Building a Nanobody Interface on ATP--Cobalamin Adenosyltransferase

The binder in this exercise covers a patch of its target where strands, helices and loops meet, largely greasy but dotted with charge. The target is ATP--cobalamin adenosyltransferase from Geoglobus acetivorans (the sequence may be one domain of it), an enzyme that transfers an adenosyl group from ATP to cobalamin. The binder is a nanobody, a single antibody domain that makes contact mainly through three loops, CDR1 to CDR3. Structures and rankings here are computed, not measured, and the predicted effects on binding may be mistaken.

Target sequence: MKKANKTHLFNLELVEKDDLRIETVGSIDEANAFIGLAKTRIKDKKLRGILTDVQIMMFKAGSQCVGGDVKISEGDLKYLLDTINDLQKVVKMPDSFIILEKDEISALLSIARSIVRRAERRAVTLYRNGVVEYLLVEWLNKLSYLMYLMILAVQNGEYESIEL
Starting binder sequence: QVQLQESGGGLVQAGGSLRLSCAASAALSFRSIIGWYRQAPGKERAAAAAAWFGLLIFAADSVKGRFTISRDNAKNTVYLQMNSLKPEDTAVYYCAAYDIFSKTSPYWGQGTQVTVSS

Predicted structure:
């Protein structure tokens, strides 16, 4: 009998369901789903376009984590860096500590961002084990910052300041 | 559970093309891995090509650039397009569709024989 705690990769390698590759791609897929949900609530076509491009790149990232041929590229990282630069020009950056989430859309993006950060931690381990290249780790790191800017953008700079 | 049936195999001369079909008994999830596997005489079954989220995520070195995967969601059918066939492509071909997070193994059908003559 096959064990319920195992699964096959596309190359028929039998692995534990909690294999770090499975955990990493699962986190990427979960974040992607939350991005998709947030996107259905966003009307701004430019912001929706950015999120769609991110979702497509997240499919590439997931493939890479399980040893697929499709990987995050230097162009994918450049896309994030260029988008970060563009958003930084138009979002109101906070000058104090804030509660980031003000509405449902920003909350969904914030959840997705925290999951991306979990995926980044797992990807660091995959990189150290020779499973993925550092470019994927860097891409995830920049994605989490892009998502921070997206949260600010969807709130039009409106947020709750706090003092600690 | 989704049942899959392979078809479209046959005898073809080297350099020729074939398109294999994999008919599913129900709609396939967008999140399913779609894999085409082959077993040559005396060999273990191995992945020839795989797609995930509409991306060709894997092709064996021996078939890169020659094999592609597509699907027709209206017909619940997956295709393997095989071009520039070589005698070493001779094998029984199997398809599988499964969710890597929930399924413990692919379910295998009888496959479809592809024979490439020189």

Residues are numbered sequentially along each chain as shown, not by an antibody scheme. On the target, the strands offer T7, H8, L9 and L12; the helices offer I22, V25, D29, F59 and V66; the loops offer F10, K17 and D69. In the starting model, the binder's CDR1 places F30 against the target's F59 and pairs R31 with its D29. CDR2 sets A50, I57 and F58 against the target's F10, and F53 and L55 against its F59. CDR3 runs along the strands, with Y98 near the target's H8 and F101 near its V25. Each variant below changes several residues of the incumbent, the best design so far. Try to guess each result before reading on.

1. What do F58Y in CDR2 and F101L + S102A in CDR3 do together? The variant ranks about level with the incumbent, which stays in place. Y58 keeps its partner's contact with the target's F10, so the added hydroxyl changes little there. L101 still rests against the target's V25 and G26 and now also meets D29, while A102 gives up only a glancing touch on K17. Nearby, the binder's I100 loses its backbone hydrogen bond to T7 and its contact with I22, and T104 trades a backbone bond to H8 for one to T7. Gains and losses may simply offset each other.

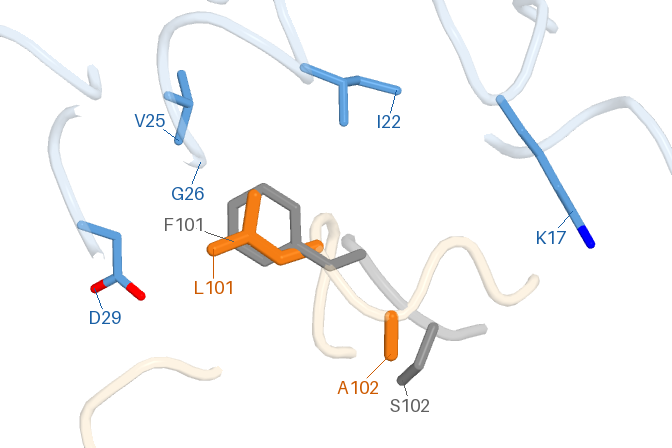
Close-up of F101L and S102A, with the old side chains in gray, the new ones in orange and the target's K17, I22, V25, G26 and D29 in blue. Here and below, any dashes link polar atoms that lie close in one sampled model; the text counts only contacts that most of the models share.

2. How does the starting design respond to R31K in CDR1, L56Q + F58Y in CDR2 and Y98F in CDR3? Predicted affinity rises, and this variant becomes the incumbent. K31 keeps both the contact and the salt bridge with the target's D29, since lysine carries the same positive charge as arginine. Q56 only grazes V70, as L56 did, and Y58 still meets F10. The clearest change is at 98: the tyrosine side chain had hydrogen-bonded to the backbone of the target's H8, L9 and F10, whereas F98 gives up those bonds, stays against H8 and adds L12. The purely greasy ring may suit L12 better, but the four substitutions arrive together, so none can claim the gain.

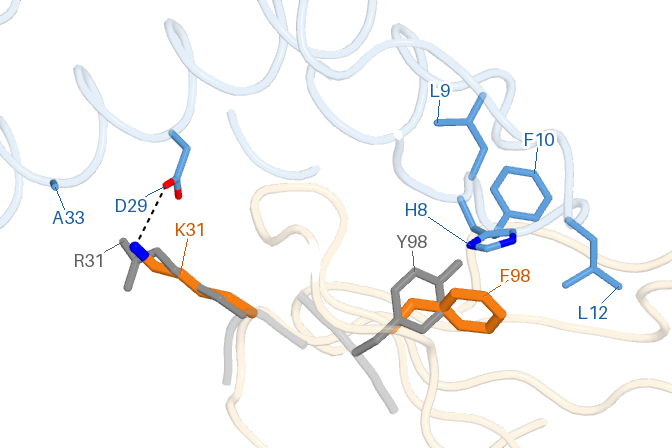
Close-up of Y98F and R31K, with the target's H8, L9, F10, L12, D29 and A33.

3. What if F101L + S102A return on this new background, now joined by S32A in CDR1? The variant ranks higher and replaces the incumbent. Residue 32 makes no lasting contact with the target as serine or as alanine. L101 leaves the target's I22 and G26, keeps V25 and gains D29, while A102 loses a backbone hydrogen bond to T7. Elsewhere, the binder's R45 now touches L12, and K103 bonds to the backbone of K17 and forms a salt bridge with E23. The compact, greasy leucine may fit beside V25 more easily than the bulky ring. Still, the same CDR3 pair made little difference in the first variant, so its value may depend on its surroundings.

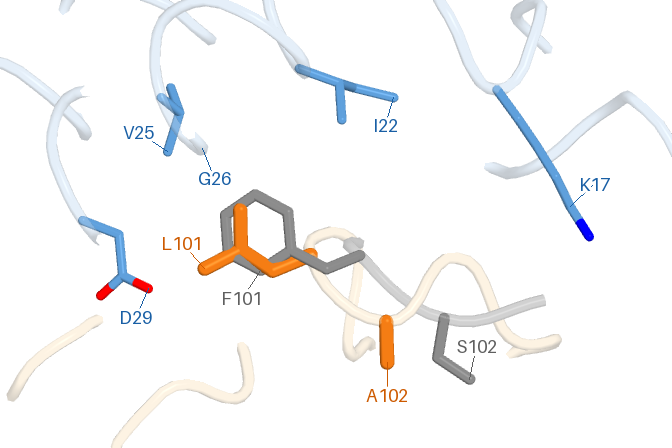
Close-up of F101L and S102A, with the target's K17, I22, V25, G26 and D29.

4. Can larger side chains fill more of the surface, using A50L + L55W in CDR2 and L101F in CDR3? Predicted affinity falls sharply, and the incumbent stays. L50 still touches the target's F10, and F101 meets V25, G26 and D29. W55, however, leaves F59 for I56, K60 and V70. Around these changes, the binder's K31 loses its packing against D29, I33 its contact with F10, and R45 its contact with L12. The added bulk may push neighbors out of place, though the variant cannot show which substitution costs most.

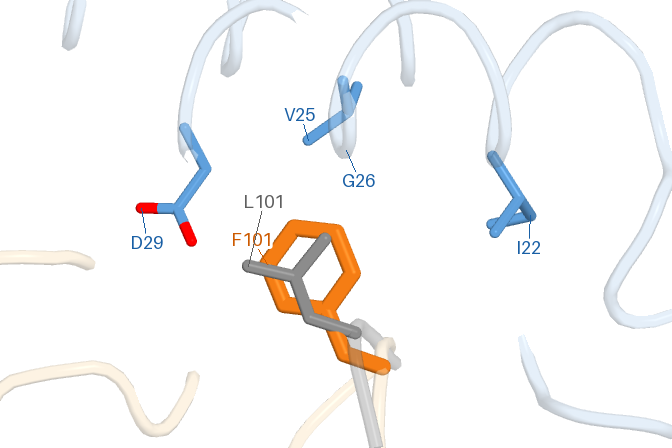
Close-up of L101F, with the target's I22, V25, G26 and D29.

5. What follows from K31R in CDR1, Y58G in CDR2 and L101M in CDR3? This variant is predicted to bind much more weakly, so the incumbent is kept. Before the change, K31 pairs with the target's D29, Y58 lies against F10, and L101 touches V25 and D29. The model gives no reliable placement for the new residues, so their contacts remain unknown. Glycine has no side chain to offer F10, which may contribute to the drop, but the other two substitutions cannot be excluded.

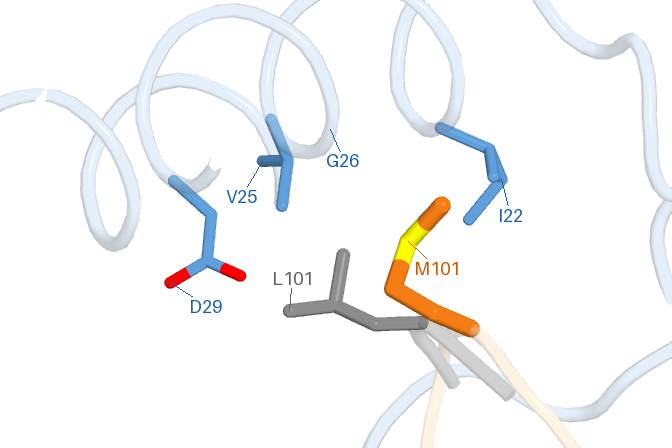
Close-up of L101M, with the target's I22, V25, G26 and D29.

6. How do L55V + A59R in CDR2 and L101A in CDR3 fare? The variant ranks far lower and is not carried forward. V55 still reaches the target's F59, and R59 keeps the backbone hydrogen bond to D69. A101 loses the contacts with V25 and D29 altogether; its side chain is probably too short to replace leucine's. The binder's W52 and I57 gain F59, and F98 gains L9, but F30 lets go of F59 and I57 of F10. The combined change leaves the exact source of the loss open.

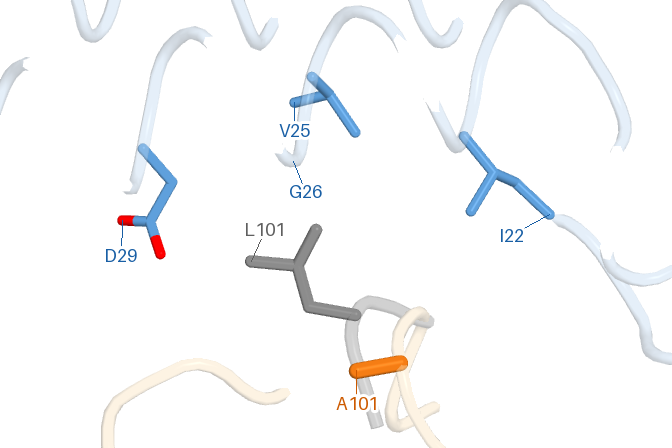
Close-up of L101A, with the target's I22, V25, G26 and D29.

7. Does CDR3 tolerate F98M + I100F + L101D, with F53M added in CDR2? Predicted affinity decreases by a large margin, and the incumbent remains. M53 holds on to the target's F59. M98 keeps L12 but swaps H8 for V15, and F100 moves from L9 to I22 and V25. D101 makes no lasting contact where leucine had touched V25 and D29; an acid so close to the target's own acidic D29 is probably unwelcome. The whole binder also shifts: I33 reaches V66, W52 reaches F59 and I57 reaches G68, while F30 loses F59, R45 loses L12 and K103 loses its bond to the backbone of K17.

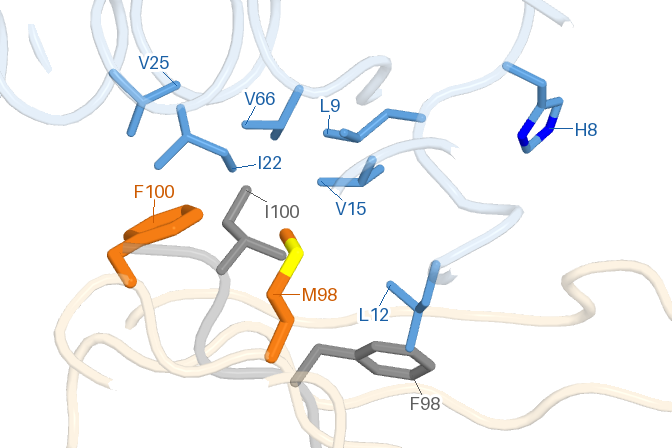
Close-up of F98M and I100F, with the target's H8, L9, L12, V15, I22, V25 and V66.

8. What becomes of the interface with F53P + L55Y in CDR2 and F98D in CDR3? It is predicted to bind far more weakly, leaving the incumbent unchanged. In the incumbent, F53 and L55 both lie against the target's F59, and F98 sits between H8 and L12. No trustworthy position emerges for the replacements, so there are no new contacts to compare. A charged aspartate is a poor chemical match for greasy L12, a likely part of the problem, though proline and tyrosine enter at the same time.

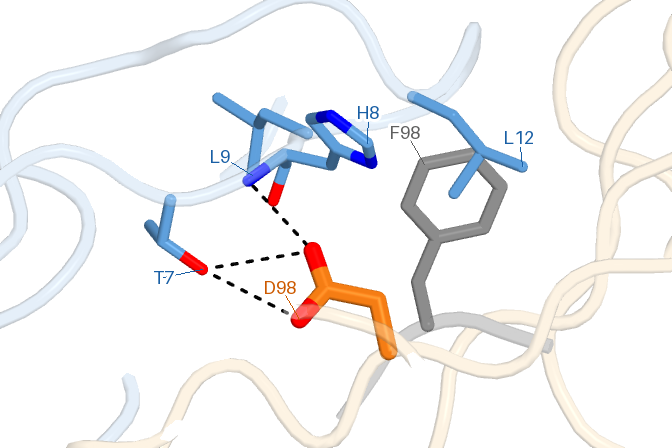
Close-up of F98D, with the target's T7, H8, L9 and L12.

9. What do F30L in CDR1 and L55W + A59E in CDR2 bring? The variant ranks lower, and the incumbent holds its place. L30 loses the contact that F30 made with the target's F59. W55 keeps F59 and adds I56, K60 and V70, while E59 retains the backbone hydrogen bond to D69. The binder's F98 gains L9 and I100 gains V66, but I57 loses F10. The extra contacts evidently do not rescue the score; one plausible cost is the negative charge of E59 beside the target's negative D69.

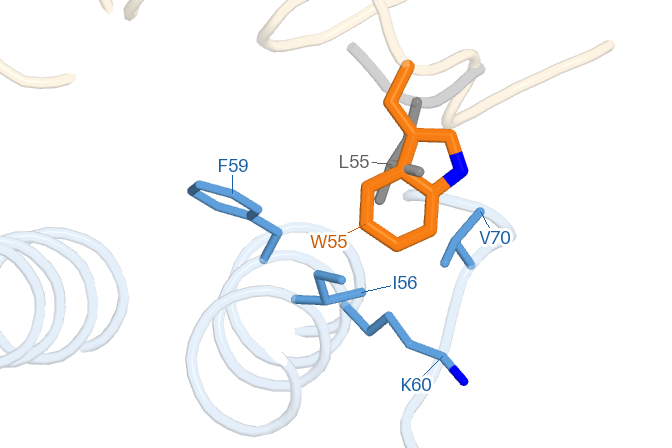
Close-up of L55W, with the target's I56, F59, K60 and V70.

10. Can CDR2 be rebuilt with A50L + F53L + L55Y + Y58Q? Predicted affinity drops steeply, and the variant is set aside. The incumbent uses A50 and Y58 against the target's F10, and F53 and L55 against its F59. With all four replaced, the model cannot place them dependably, so which contacts survive is unknown. Glutamine offers F10 a polar amide in place of an aromatic ring, which may hurt, but nothing here separates that from the other three changes.

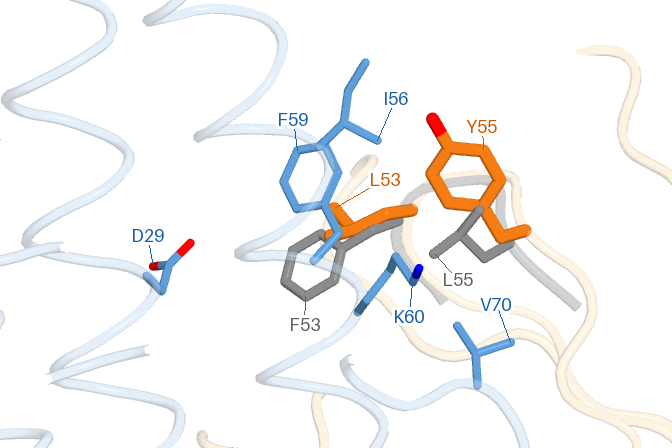
Close-up of L55Y and F53L, with the variant laid onto the earlier design's pose and the target's D29, I56, F59, K60 and V70.

11. How much does the design depend on its present CDR2 if W52S + F53M + I57F are combined with K103N in CDR3? The ranking is essentially unchanged, and the incumbent stays. S52 gives up the target's V25, G62, S63 and V66 and touches F59 instead. M53 keeps F59 and adds I56; F57 keeps F10, S63 and the backbone bonding with D69, and adds F59. N103 exchanges its links to K17 and E23 for contact and hydrogen bonds with T7 and H8. The binder shifts, costing F30 its contact with F59 and K31 its contact and salt bridge with D29, while A47 gains N11, L55 gains V70 and L101 gains F10. New contacts may roughly repay the lost ones.

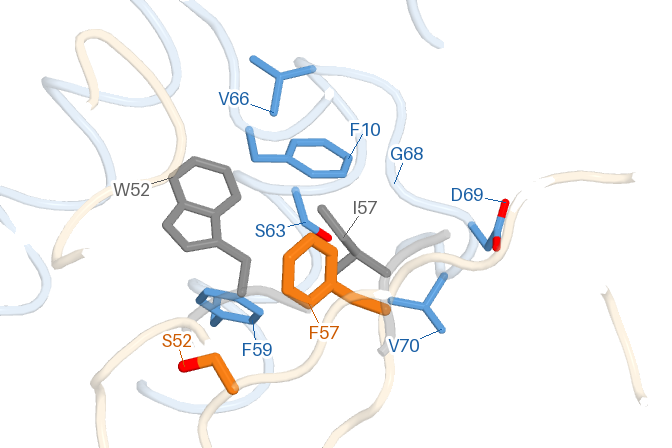
Close-up of I57F and W52S, with the target's F10, F59, S63, V66, G68, D69 and V70.

12. Is more positive charge useful, with F53R + L55R in CDR2 and L101F + K103R in CDR3? Predicted affinity falls, so the incumbent is retained. R53 gains a salt bridge with the target's D29 and still touches F59, as does R55. F101 keeps only G26, losing V25 and D29, and R103 keeps only its backbone hydrogen bond to K17, losing the salt bridge with E23. The binder's F30 also loses F59, and K31 its packing on D29, although W52 and I57 gain F59 and F98 gains L9. One new salt bridge seems not to cover these losses.

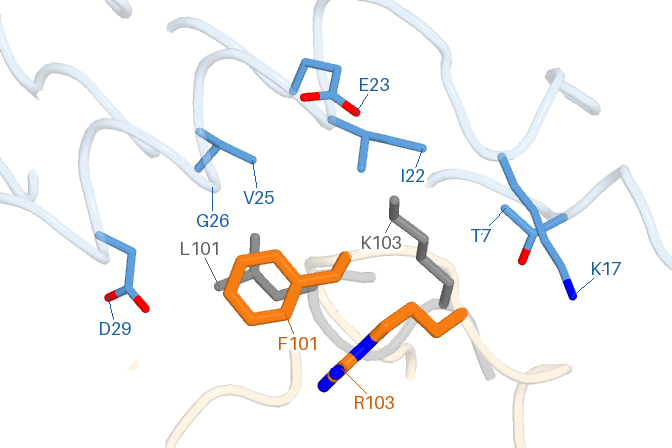
Close-up of K103R and L101F, with the target's T7, K17, I22, E23, V25, G26 and D29.

13. What is the effect of I33L in CDR1, L55R in CDR2 and L101F in CDR3? The variant ranks far below the incumbent, which carries on. L33 still meets the target's F10, and F101 touches V25, G26 and D29. R55, by contrast, makes no lasting contact where L55 had covered F59, and a charged side chain is a weak substitute for a greasy one there. The binder's F30 also loses F59, I57 trades F10 for V70, and F98 loses H8. These losses fit the result but do not assign it to one substitution.

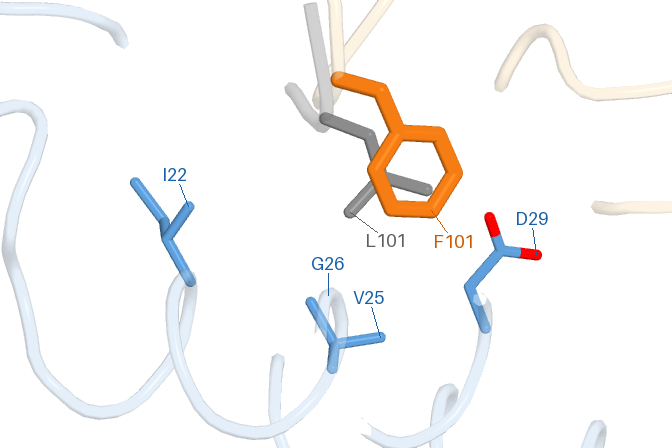
Close-up of L101F, with the target's I22, V25, G26 and D29.

14. What changes with I34V in CDR1, Y58F in CDR2 and K103L in CDR3? Predicted affinity increases, and the variant becomes the incumbent. Residue 34 makes no lasting contact before or after, and F58 meets the target's F10 just as Y58 did. K103 had bonded to K17 and formed a salt bridge with E23; L103 gives up both, stays against K17 and gains I22. The binder's S105 also forms a hydrogen bond to K2. Leucine adds greasy contact with I22 and removes a positive charge from beside positive K17, a plausible benefit, though the three changes are not separated.

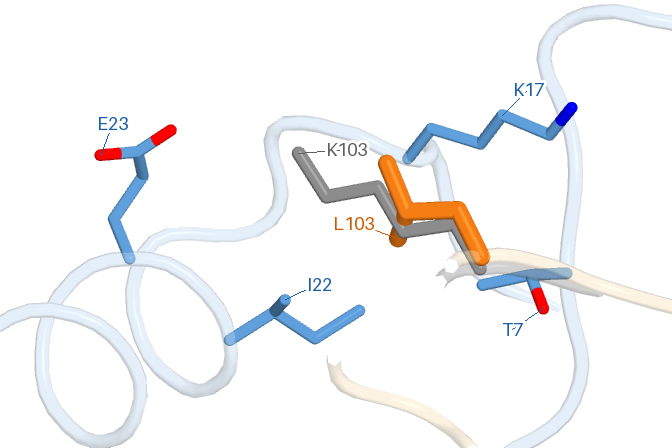
Close-up of K103L, with the target's T7, K17, I22 and E23.

15. What if F58Y + L103K reverse two of those substitutions, while L55I is added in CDR2? The variant is predicted to bind more weakly, and the incumbent stands. I55 keeps the target's F59 but loses K60, and Y58 still touches F10. K103 recovers its salt bridge with E23 and its bond to the backbone of K17, but gives up I22. The binder's F30 also loses F59, and I100 loses L9. The result is consistent with leucine being favored at 103, but L55I could account for some or all of the fall.

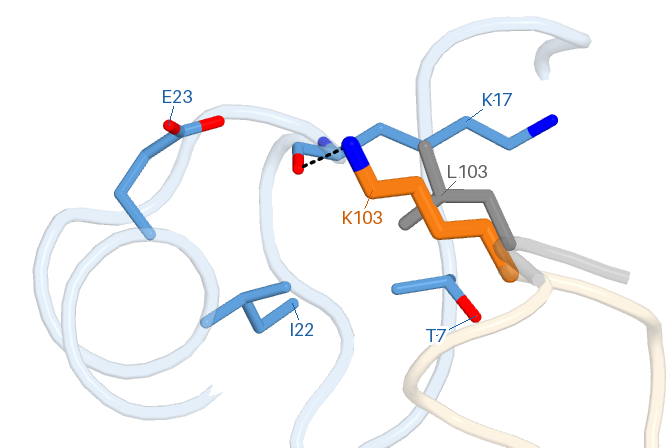
Close-up of L103K, with the target's T7, K17, I22 and E23.

The best design overall is the variant from paragraph 14, whose predicted affinity is far higher than that of the starting design. It differs by R31K, S32A, I34V, L56Q, Y98F, F101L, S102A and K103L.

Final binder sequence: QVQLQESGGGLVQAGGSLRLSCAASAALSFKAIVGWYRQAPGKERAAAAAAWFGLQIFAADSVKGRFTISRDNAKNTVYLQMNSLKPEDTAVYYCAAFDILALTSPYWGQGTQVTVSS

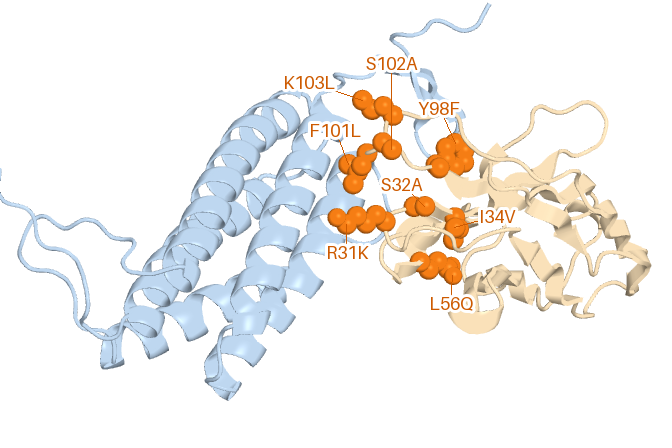
The whole final complex, with the target in pale blue, the binder in pale orange and the side chains that differ from the start as orange spheres.

What does this target want from a binder? The predictions favor greasy side chains over its greasy surface, with charge kept for a few acidic points. In CDR3, the best model uses F98 against the target's H8, L9 and L12, L101 against V25 and D29, and L103 against K17 and I22. At 101, every departure from leucine came in a variant that ranked lower, whether to phenylalanine, methionine, alanine or aspartate. At 103, leucine appears in the best design, yet asparagine was part of a variant that held level, so the preference is not absolute.

In CDR2, an aromatic residue at 58 suits F10; phenylalanine and tyrosine both make the contact, while glycine and glutamine appeared only in much weaker predictions. L55 serves F59 and K60, and none of its replacements came with a gain. F53 also covers F59, though methionine was tolerated once. I57 and A59 bond to D69 through their backbones, so a new side chain at 59 need not break that link.

In CDR1, F30 covers F59, and a positive residue at 31 can pair with D29. The framework helps too: K64 forms a salt bridge with D69, and W108 rests against L12.

The predictions advise against acids at 98 or 101, arginine or tryptophan at 55, and leucine at 50. Because these substitutions were always tested in company, each is a caution rather than a proven rule. The broader lesson is that added contacts do not guarantee a better prediction: a new side chain must also leave its neighbors able to keep theirs.